Mutations in a minibinder against a DUF86 protein

The binder covers a largely helical surface of a bacterial DUF86 domain-containing protein, where charged and polar side chains lie among tyrosines, valines and alanines. All structures and outcomes here are computed predictions, not measurements.

Target sequence: MKHPERVEDYLEHMVEAIDRAVSYLGPLNDVGALYQNPQVQDAVVRNIEVIGEAANHIQRMDPTFLEQHPELPWVELRGMRNKITHEYFDVDWQIVWGTVRTDLPILREQIRTLLIEQRHTHDQP

Starting binder, 69 residues: LEGMTIAEASAARGALGVEYDAVVEAAKRGDDPSDYYELSLSIVRQQNDLLTHIFREQERERRRARRGQ

The two are predicted to dock like this:
């Protein structure tokens, strides 16, 4: 632990996880196809968990960053795992379907905008 | 991943799933959760790569089957 990781790294982990989850649902025509595909079910849930854990890590390492960027929905990000795994045995796949197809693409663009601003301000060579 | 069959990639992904579950359970038992972030991320990334490989090989087989029928 000689060099702390940057907040940008965790934001990039979020984008990566969003892209993965979106890409796995993309070929599926409806939520019924998701019900029939345990590999996609597991992958989507795990990438959603990465999003939540990255947000929690940012809060622990730099809580001022969250206050400085209220344009991101930090409470929803940190609670995203609970949203879909409220009853540890009963994931609601309709909620997962809507989250991945509607909420995550919006979130992705919000994070990408923030990353572009951070690179412009932070790493001006 | 190149050269892996769908069956081999599926088995490797399943084994990583067992590892992932163990990491999650360790984090719940009161160990420092931040110590487990990098481990869980690494496992998920490997599972993602394996699934993407499986998905691409399945799609290639579907396209070949349509042309061959």
């Amino acid at each position: 632990m000689k060099h702390p990781e940057r907040v940008e790294d965790y934001l990039e982990h979020m984008v990566e996880a969003i892209d993965r989850a979106v890409s796995y649902l993309g070929p599926l025509n409806d939520v019924g196809a998701l019900y029939q595909n345990p590999q996609v079910q597991d992958a989507v849930v795990r990438n959603i968990e990465v999003i939540g854990e990255a947000a929690n890590h940012i809060q622990r390492m730099d809580p001022t960053f969250l206050e400085q960027h209220p344009e991101l929905p930090w409470v929803e990000l940190r609670g995203m795992r609970n949203k879909i795994t409220h009853e540890y045995f009963d994931v609601d796949w309709q909620i997962v379907w809507g989250t991945v197809r509607t909420d995550l693409p919006i979130l992705r663009e919000q994070i990408r905008t923030l990353l572009i601003e951070q690179r412009h301000t932070h790493d001006q060579p | 991943l190149e050269g892996m069959t769908i069956a081999e990639a599926s088995a490797a992904r399943g084994a990583l799933g067992v590892e992932y579950d163990a990491v999650v359970e360790a984090a719940k038992r009161g160990d420092d959760p931040s110590d487990y972030y990098e481990l869980s991320l690494s496992i998920v990334r490997q599972q993602n790569d394996l699934l993407t490989h499986i998905f691409r090989e399945q799609e290639r087989e579907r396209r070949r089957a349509r042309r061959g029928q």

Each mutant is made from and compared with the incumbent, the best design so far, which stays unless a mutant improves on it. Mutated residues are always the binder's.

The first mutant has arginine in place of Asp49, which forms a salt bridge from the binder's second helix to target Arg20. This makes predicted binding weaker. Arg49 finds no lasting partner, probably because a positive charge now faces another.

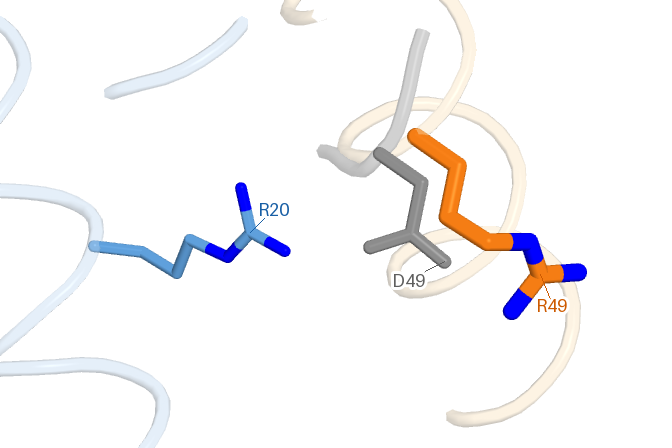
Arginine in place of Asp49, near target Arg20, with the old side chain gray, the new orange and the target blue. Throughout, dashed lines are the polar contacts of just the one model drawn; only those that persist from model to model count as bonds in the text.

Proline in place of Asp21, which pairs with target Arg46 from the first helix, comes with histidine in place of Phe55, a second-helix residue without a regular partner. The prediction is strongly unfavorable. The binder cannot be placed reliably; proline may disrupt its helix, though neither mutation is tested alone.

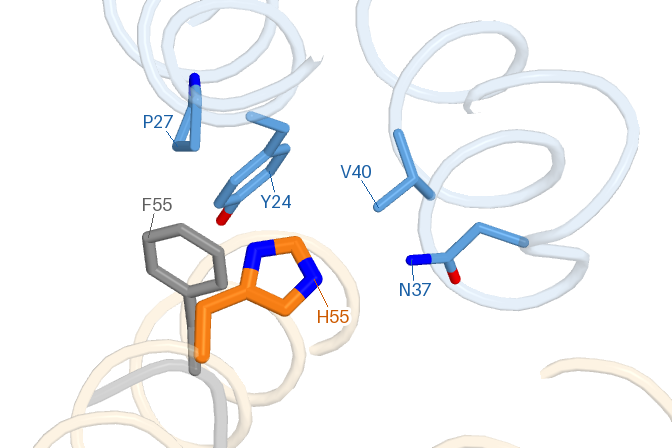
Histidine in place of Phe55, overlaid on the incumbent's pose near target Tyr24 and Val40.

Asparagines stand in place of Arg13, which meets target Gln39 from the first helix, and Tyr37, which lies against target Tyr10, His13, Glu53 and Ala54 from the second. This mutant is dropped, with far worse predicted binding. No dependable complex emerges, perhaps because asparagine cannot span the tyrosine's patch.

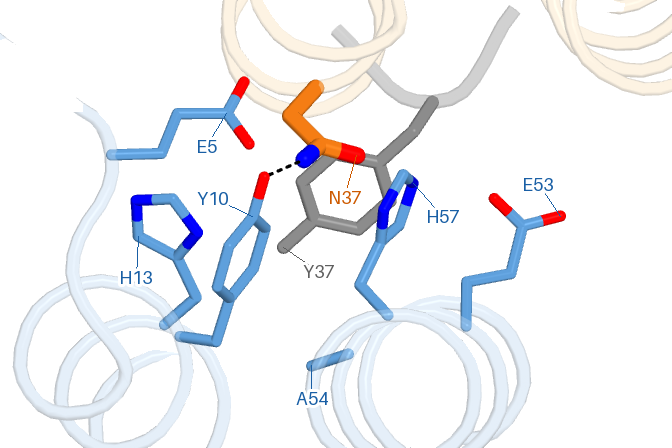
Asparagine in place of Tyr37, near target Tyr10, His13, Glu53 and Ala54.

Leucines go in place of Pro33, which grazes target Arg60 from the second helix, and Asp49, the partner of target Arg20. They make modelled binding weaker. Leu33 holds nothing, Leu49 only brushes Arg20, and binder Ser10 loses its hydrogen bond to target Gln39. The missing salt bridge is again a likely cost.

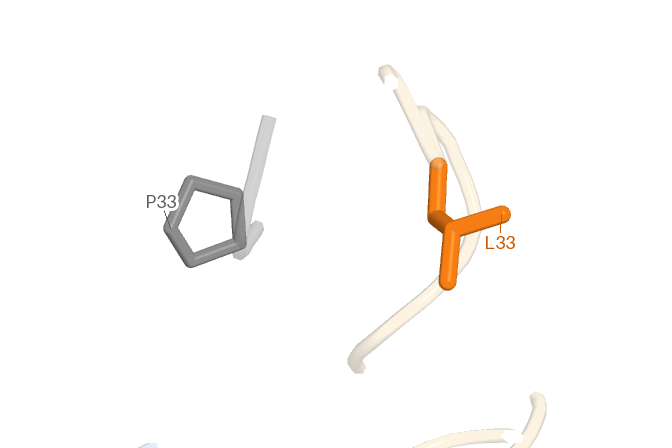
Leucine in place of Pro33, with the old binder overlaid on the new pose.

Aspartate in place of Ser34 changes a second-helix residue that skims target His57 and Arg60. The prediction is favorable, and this mutant becomes the incumbent. Asp34 rests against both, forming a salt bridge to Arg60, a hydrogen bond to His57 and a backbone hydrogen bond with target His3. Its negative charge probably secures this end of the helix.

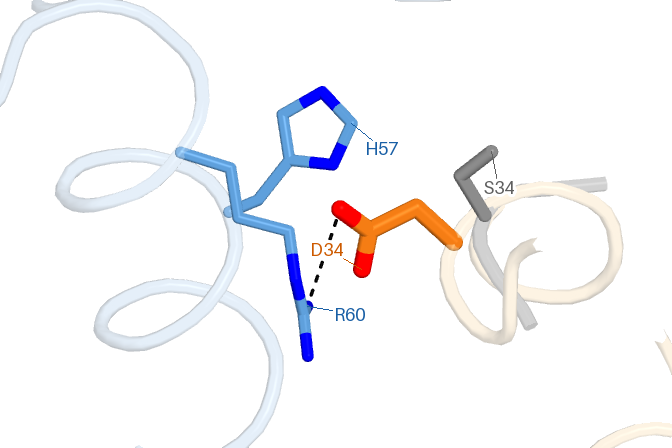
Aspartate in place of Ser34, near target His57 and Arg60.

Methionine in place of Leu41 alters a second-helix side chain nestled against target His13 and Val50. The mutant is dropped, as it is expected to bind far worse. Methionine keeps both neighbors, so local contacts do not explain the fall, although binder Asp34 loses its bridge to target Arg60.

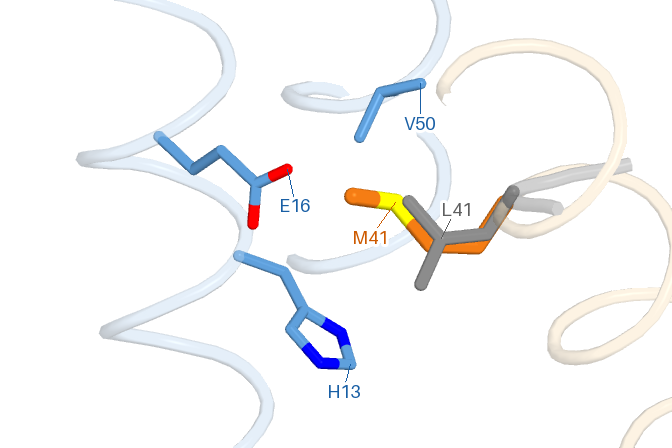
Methionine in place of Leu41, near target His13, Glu16 and Val50.

Histidine in place of Arg13, now bonded to target Asp42 and the backbone of Gln39, accompanies tyrosine in place of Leu41, against target His13 and Val50. Together they make predicted binding much weaker. Binder His13 disengages, while Tyr41 keeps its packing and hydrogen-bonds to target Glu16. Binder Asp34 again loses its bridge, suggesting that a different shape at position 41 shifts the helix.

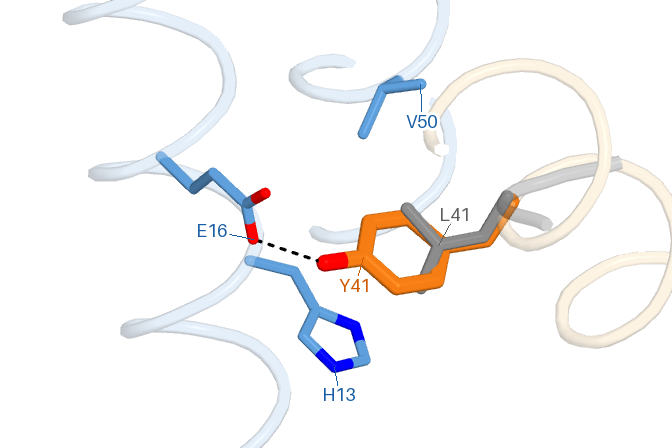
Tyrosine in place of Leu41, near target His13, Glu16 and Val50.

Glutamate in place of Asp34, which holds target His3, His57 and Arg60, comes with tyrosine in place of Arg45, the second-helix partner of target Glu16. The computed verdict is strongly unfavorable. Glu34 makes no lasting contact, and Tyr45 merely leans on Glu16. Both salt bridges vanish, and charge alone seems insufficient at position 34.

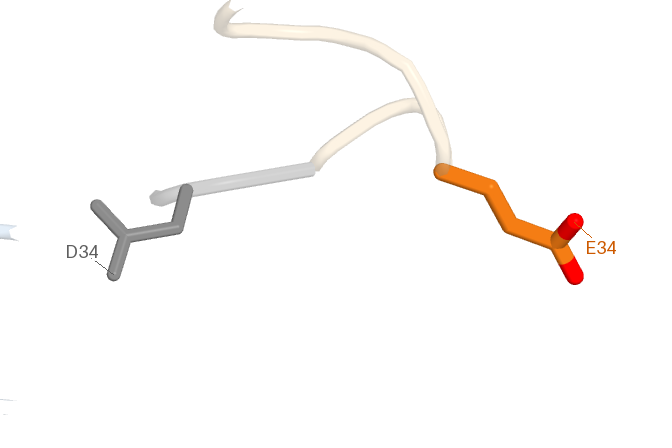
Glutamate in place of Asp34, with the old binder overlaid on the new pose.

Arginine in place of Tyr20, which meets target Arg46 and Glu49 from the first helix, joins serine in place of Asp34, the partner of target Arg60. This mutant is dropped for worse predicted binding. The new arginine bridges to target Glu49 and Glu53 but sits near the positive Arg46, while Ser34 makes only glancing contact. Undoing the earlier gain may account for the decline.

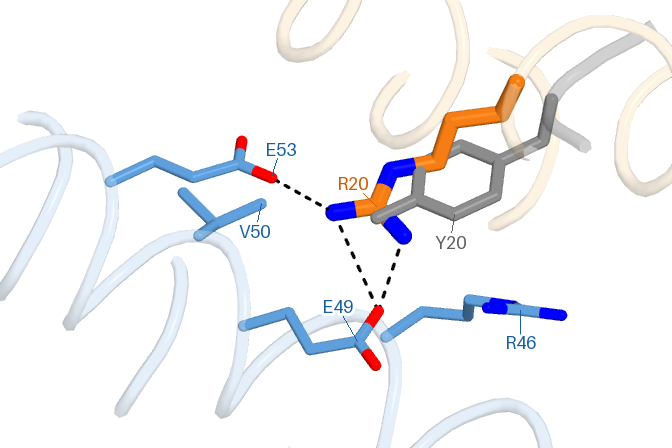
Arginine in place of Tyr20, near target Arg46, Glu49 and Glu53.

Asparagine in place of Tyr37, on the patch around target His13, accompanies aspartate in place of Val44, which presses on target Arg46 and Val50 from the second helix. They make expected binding much weaker. The binder's position becomes uncertain, plausibly from losing the ring and putting a charge against a valine.

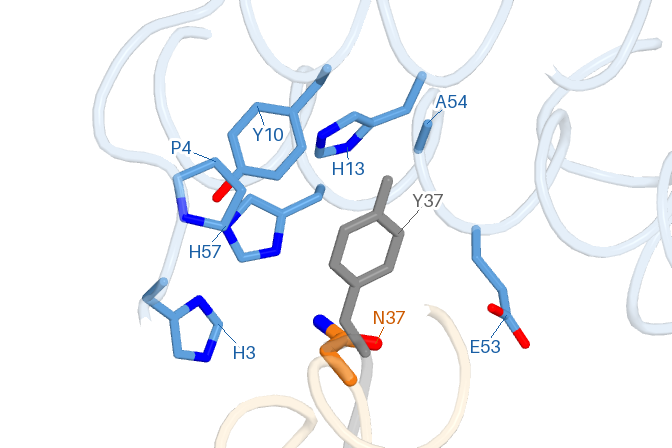
Asparagine in place of Tyr37, overlaid on the incumbent's pose near target Tyr10 and His13.

Valine goes in place of Leu41, beside target His13 and Val50, and tyrosine in place of Asn48, a second-helix residue that touches target Arg20 and Tyr24 and hydrogen-bonds to Asn47. The prediction is strongly unfavorable. Val41 scarcely reaches its neighbors, Tyr48 bonds to target Ser23 instead of Asn47, and binder Arg13 and Asp49 lose their salt bridges. One replacement may be too short and the other too bulky.

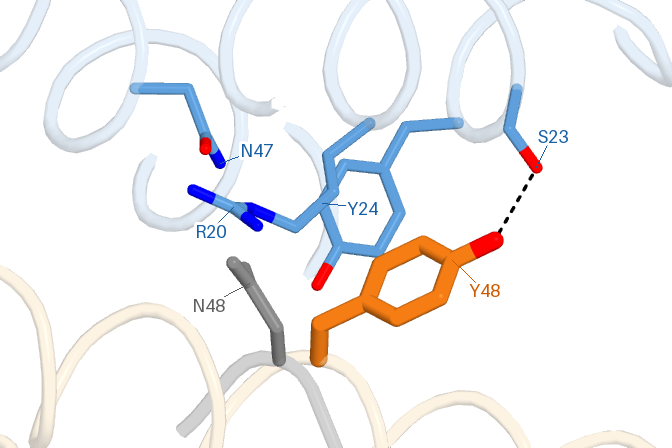
Tyrosine in place of Asn48, near target Arg20, Ser23, Tyr24 and Asn47.

Glycine in place of Asp21, the partner of target Arg46, comes with asparagine in place of Asp35, which brushes target His3 from the second helix. The mutant shows no real predicted gain or loss, so the incumbent stays. Both contacts disappear, suggesting that this salt bridge is dispensable and that its loss alone does not explain the proline mutant.

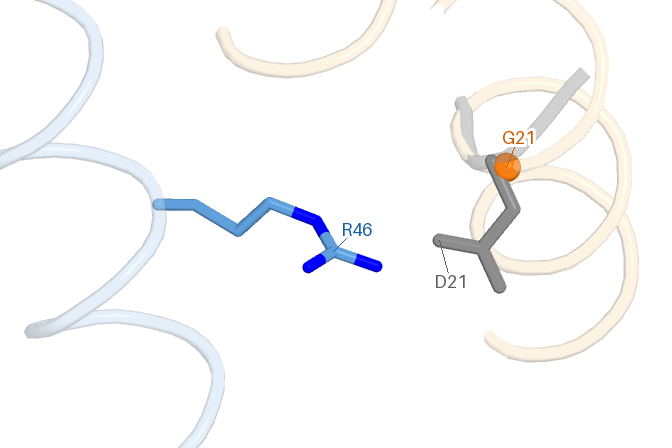
Glycine in place of Asp21, near target Arg46.

Methionine in place of Glu38, a second-helix contact with the target's amino terminus, joins tyrosine in place of Val44, against target Arg46 and Val50. They make computed binding weaker. Met38 stays on the terminus and Tyr44 adds a hydrogen bond to target Asn47, but binder Arg13, Tyr20 and Asp34 lose interactions. The larger ring may nudge the partners out of alignment.

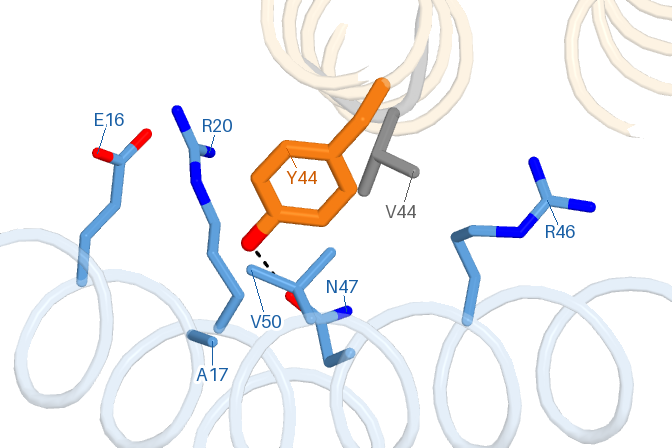
Tyrosine in place of Val44, near target Arg46, Asn47 and Val50.

Phenylalanine stands in place of Tyr37, which hydrogen-bonds to target His13, and lysine in place of Arg45, which pairs with target Glu16. The modelled effect is strongly unfavorable. Phe37 keeps its other packing but loses His13, and Lys45 hardly meets Glu16. The tyrosine hydroxyl, arginine's longer reach, or both appear to matter.

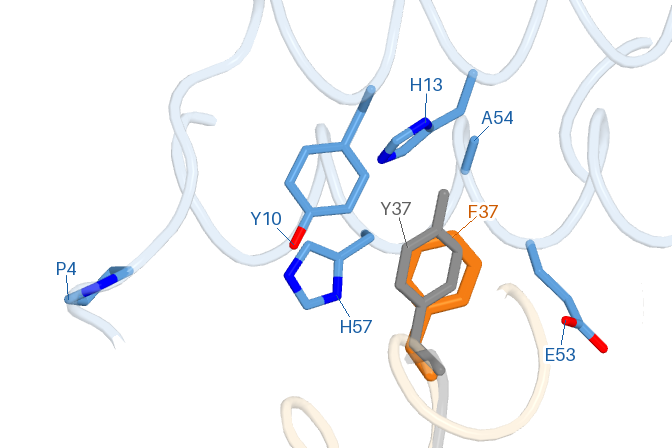
Phenylalanine in place of Tyr37, near target Tyr10, His13, Glu53 and Ala54.

Glutamine in place of Asn48 lengthens the amide that sits among target Arg20, Tyr24 and Asn47. This mutant is dropped, with far worse expected binding. It has no reliable bound arrangement, which suggests that the site cannot accommodate even one extra methylene group.

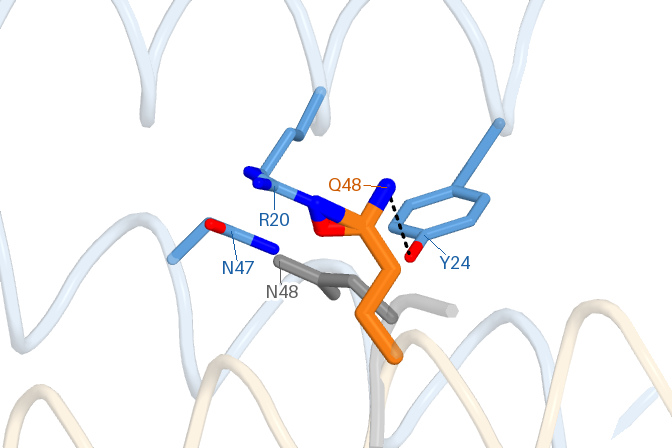
Glutamine in place of Asn48, near target Arg20, Tyr24 and Asn47.

Phenylalanine in place of Arg13, which bonds to target Gln39 and Asp42, accompanies leucine in place of Asp31, a loop residue with no regular partner. They make predicted binding stronger, and both are carried forward. Phe13 lies against Gln39 and Asp42, Leu31 stays free, and binder Leu51 reaches target Val40, though binder Tyr20 and Asp21 lose polar bonds. The ring's packing may help, but the two mutations cannot be separated.

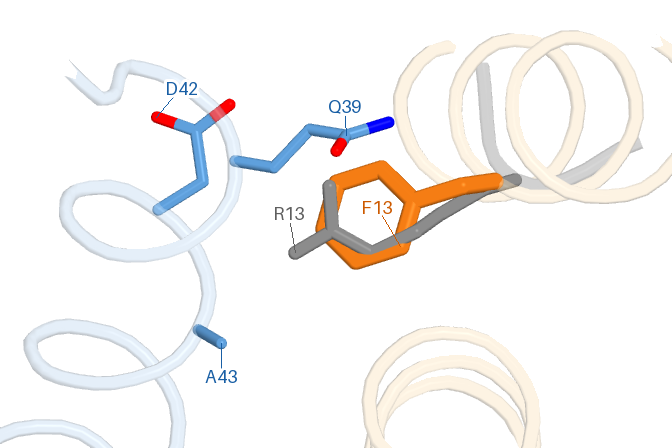
Phenylalanine in place of Arg13, near target Gln39, Asp42 and Ala43.

Alanine goes in place of Glu38, now just grazing target His3, and leucine in place of Phe55, now resting on target Tyr24 and Val40. The prediction is favorable, giving a new incumbent. Ala38 holds nothing, Leu55 keeps both neighbors, and binder Asn48 and Thr52 gain contacts with Tyr24. The smaller side chains may let the helix settle closer, though either could be responsible.

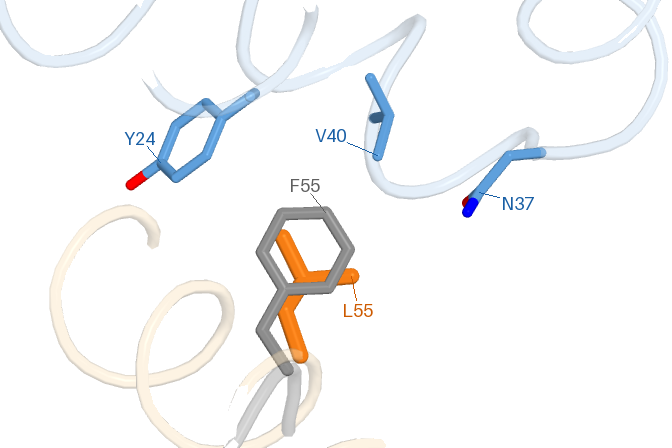
Leucine in place of Phe55, near target Tyr24, Asn37 and Val40.

Phenylalanine in place of Leu51 enlarges a second-helix residue set against target Tyr24, Gln39 and Val40. The mutant is dropped for far worse modelled binding. Phe51 retains only Tyr24, and binder Asn48 and Thr52 lose the contacts they just gained. The ring probably crowds a space that leucine fits.

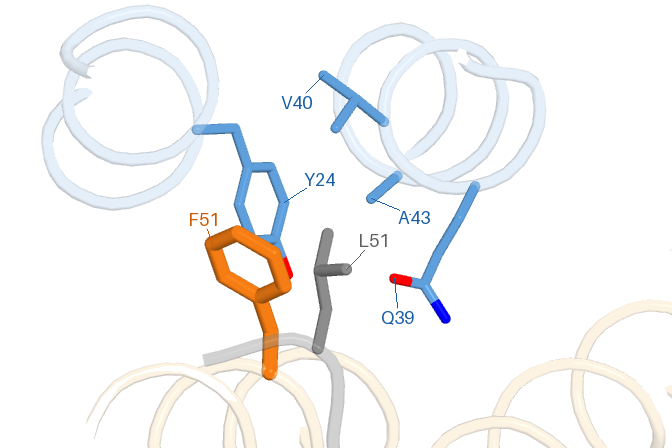
Phenylalanine in place of Leu51, near target Tyr24, Gln39 and Val40.

Tyrosines stand in place of Asp49, paired with target Arg20, and Ile54, which skims target Gln39 from the second helix. They make predicted binding much weaker. Tyr54 settles on Gln39, but Tyr49 gives up the salt bridge, and binder Asn48 and Thr52 loosen on target Tyr24. The lost charge pair probably contributes, as in the other Asp49 mutants.

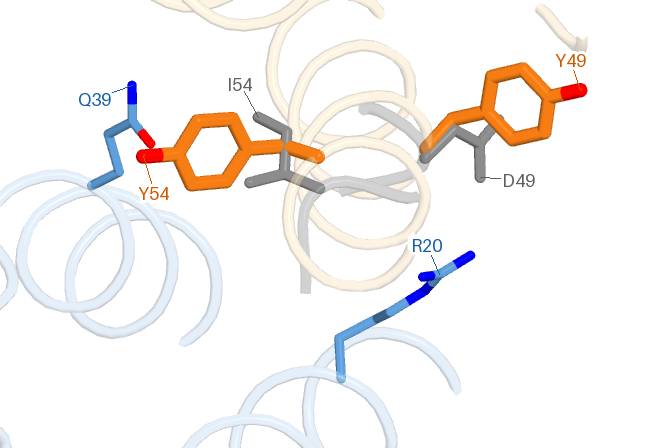
Tyrosines in place of Asp49 and Ile54, near target Arg20 and Gln39.

The best design carries Phe13, Leu31, Asp34, Ala38 and Leu55. It is predicted to bind far better than the start, with a confidently modelled interface.

Final sequence: LEGMTIAEASAAFGALGVEYDAVVEAAKRGLDPDDYYALSLSIVRQQNDLLTHILREQERERRRARRGQ

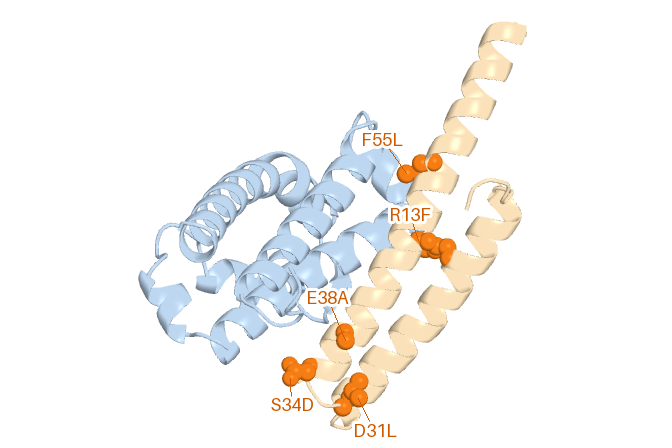
The final complex, with the target pale blue, the binder pale orange and side chains that differ from the start as orange spheres.

Against this target, the predictions favor a second helix with matched charges: Asp34 for target Arg60, Arg45 for target Glu16 and Asp49 for target Arg20. Along that helix they favor Tyr37 for its ring and hydroxyl, Asn48 for its short amide, and modest aliphatic side chains, with Leu41 and Val44 over target Val50, and Leu51 and Leu55 over target Tyr24 and Val40. On the first helix, phenylalanine appears to suit position 13, while the charge at 21 seems optional.

The predictions argue against breaking the second helix's salt bridges and against longer or bulkier side chains at its fitted positions, most clearly 41, 48 and 51, where single mutations isolate the effect. Even a conservative exchange there can cost a great deal of predicted binding.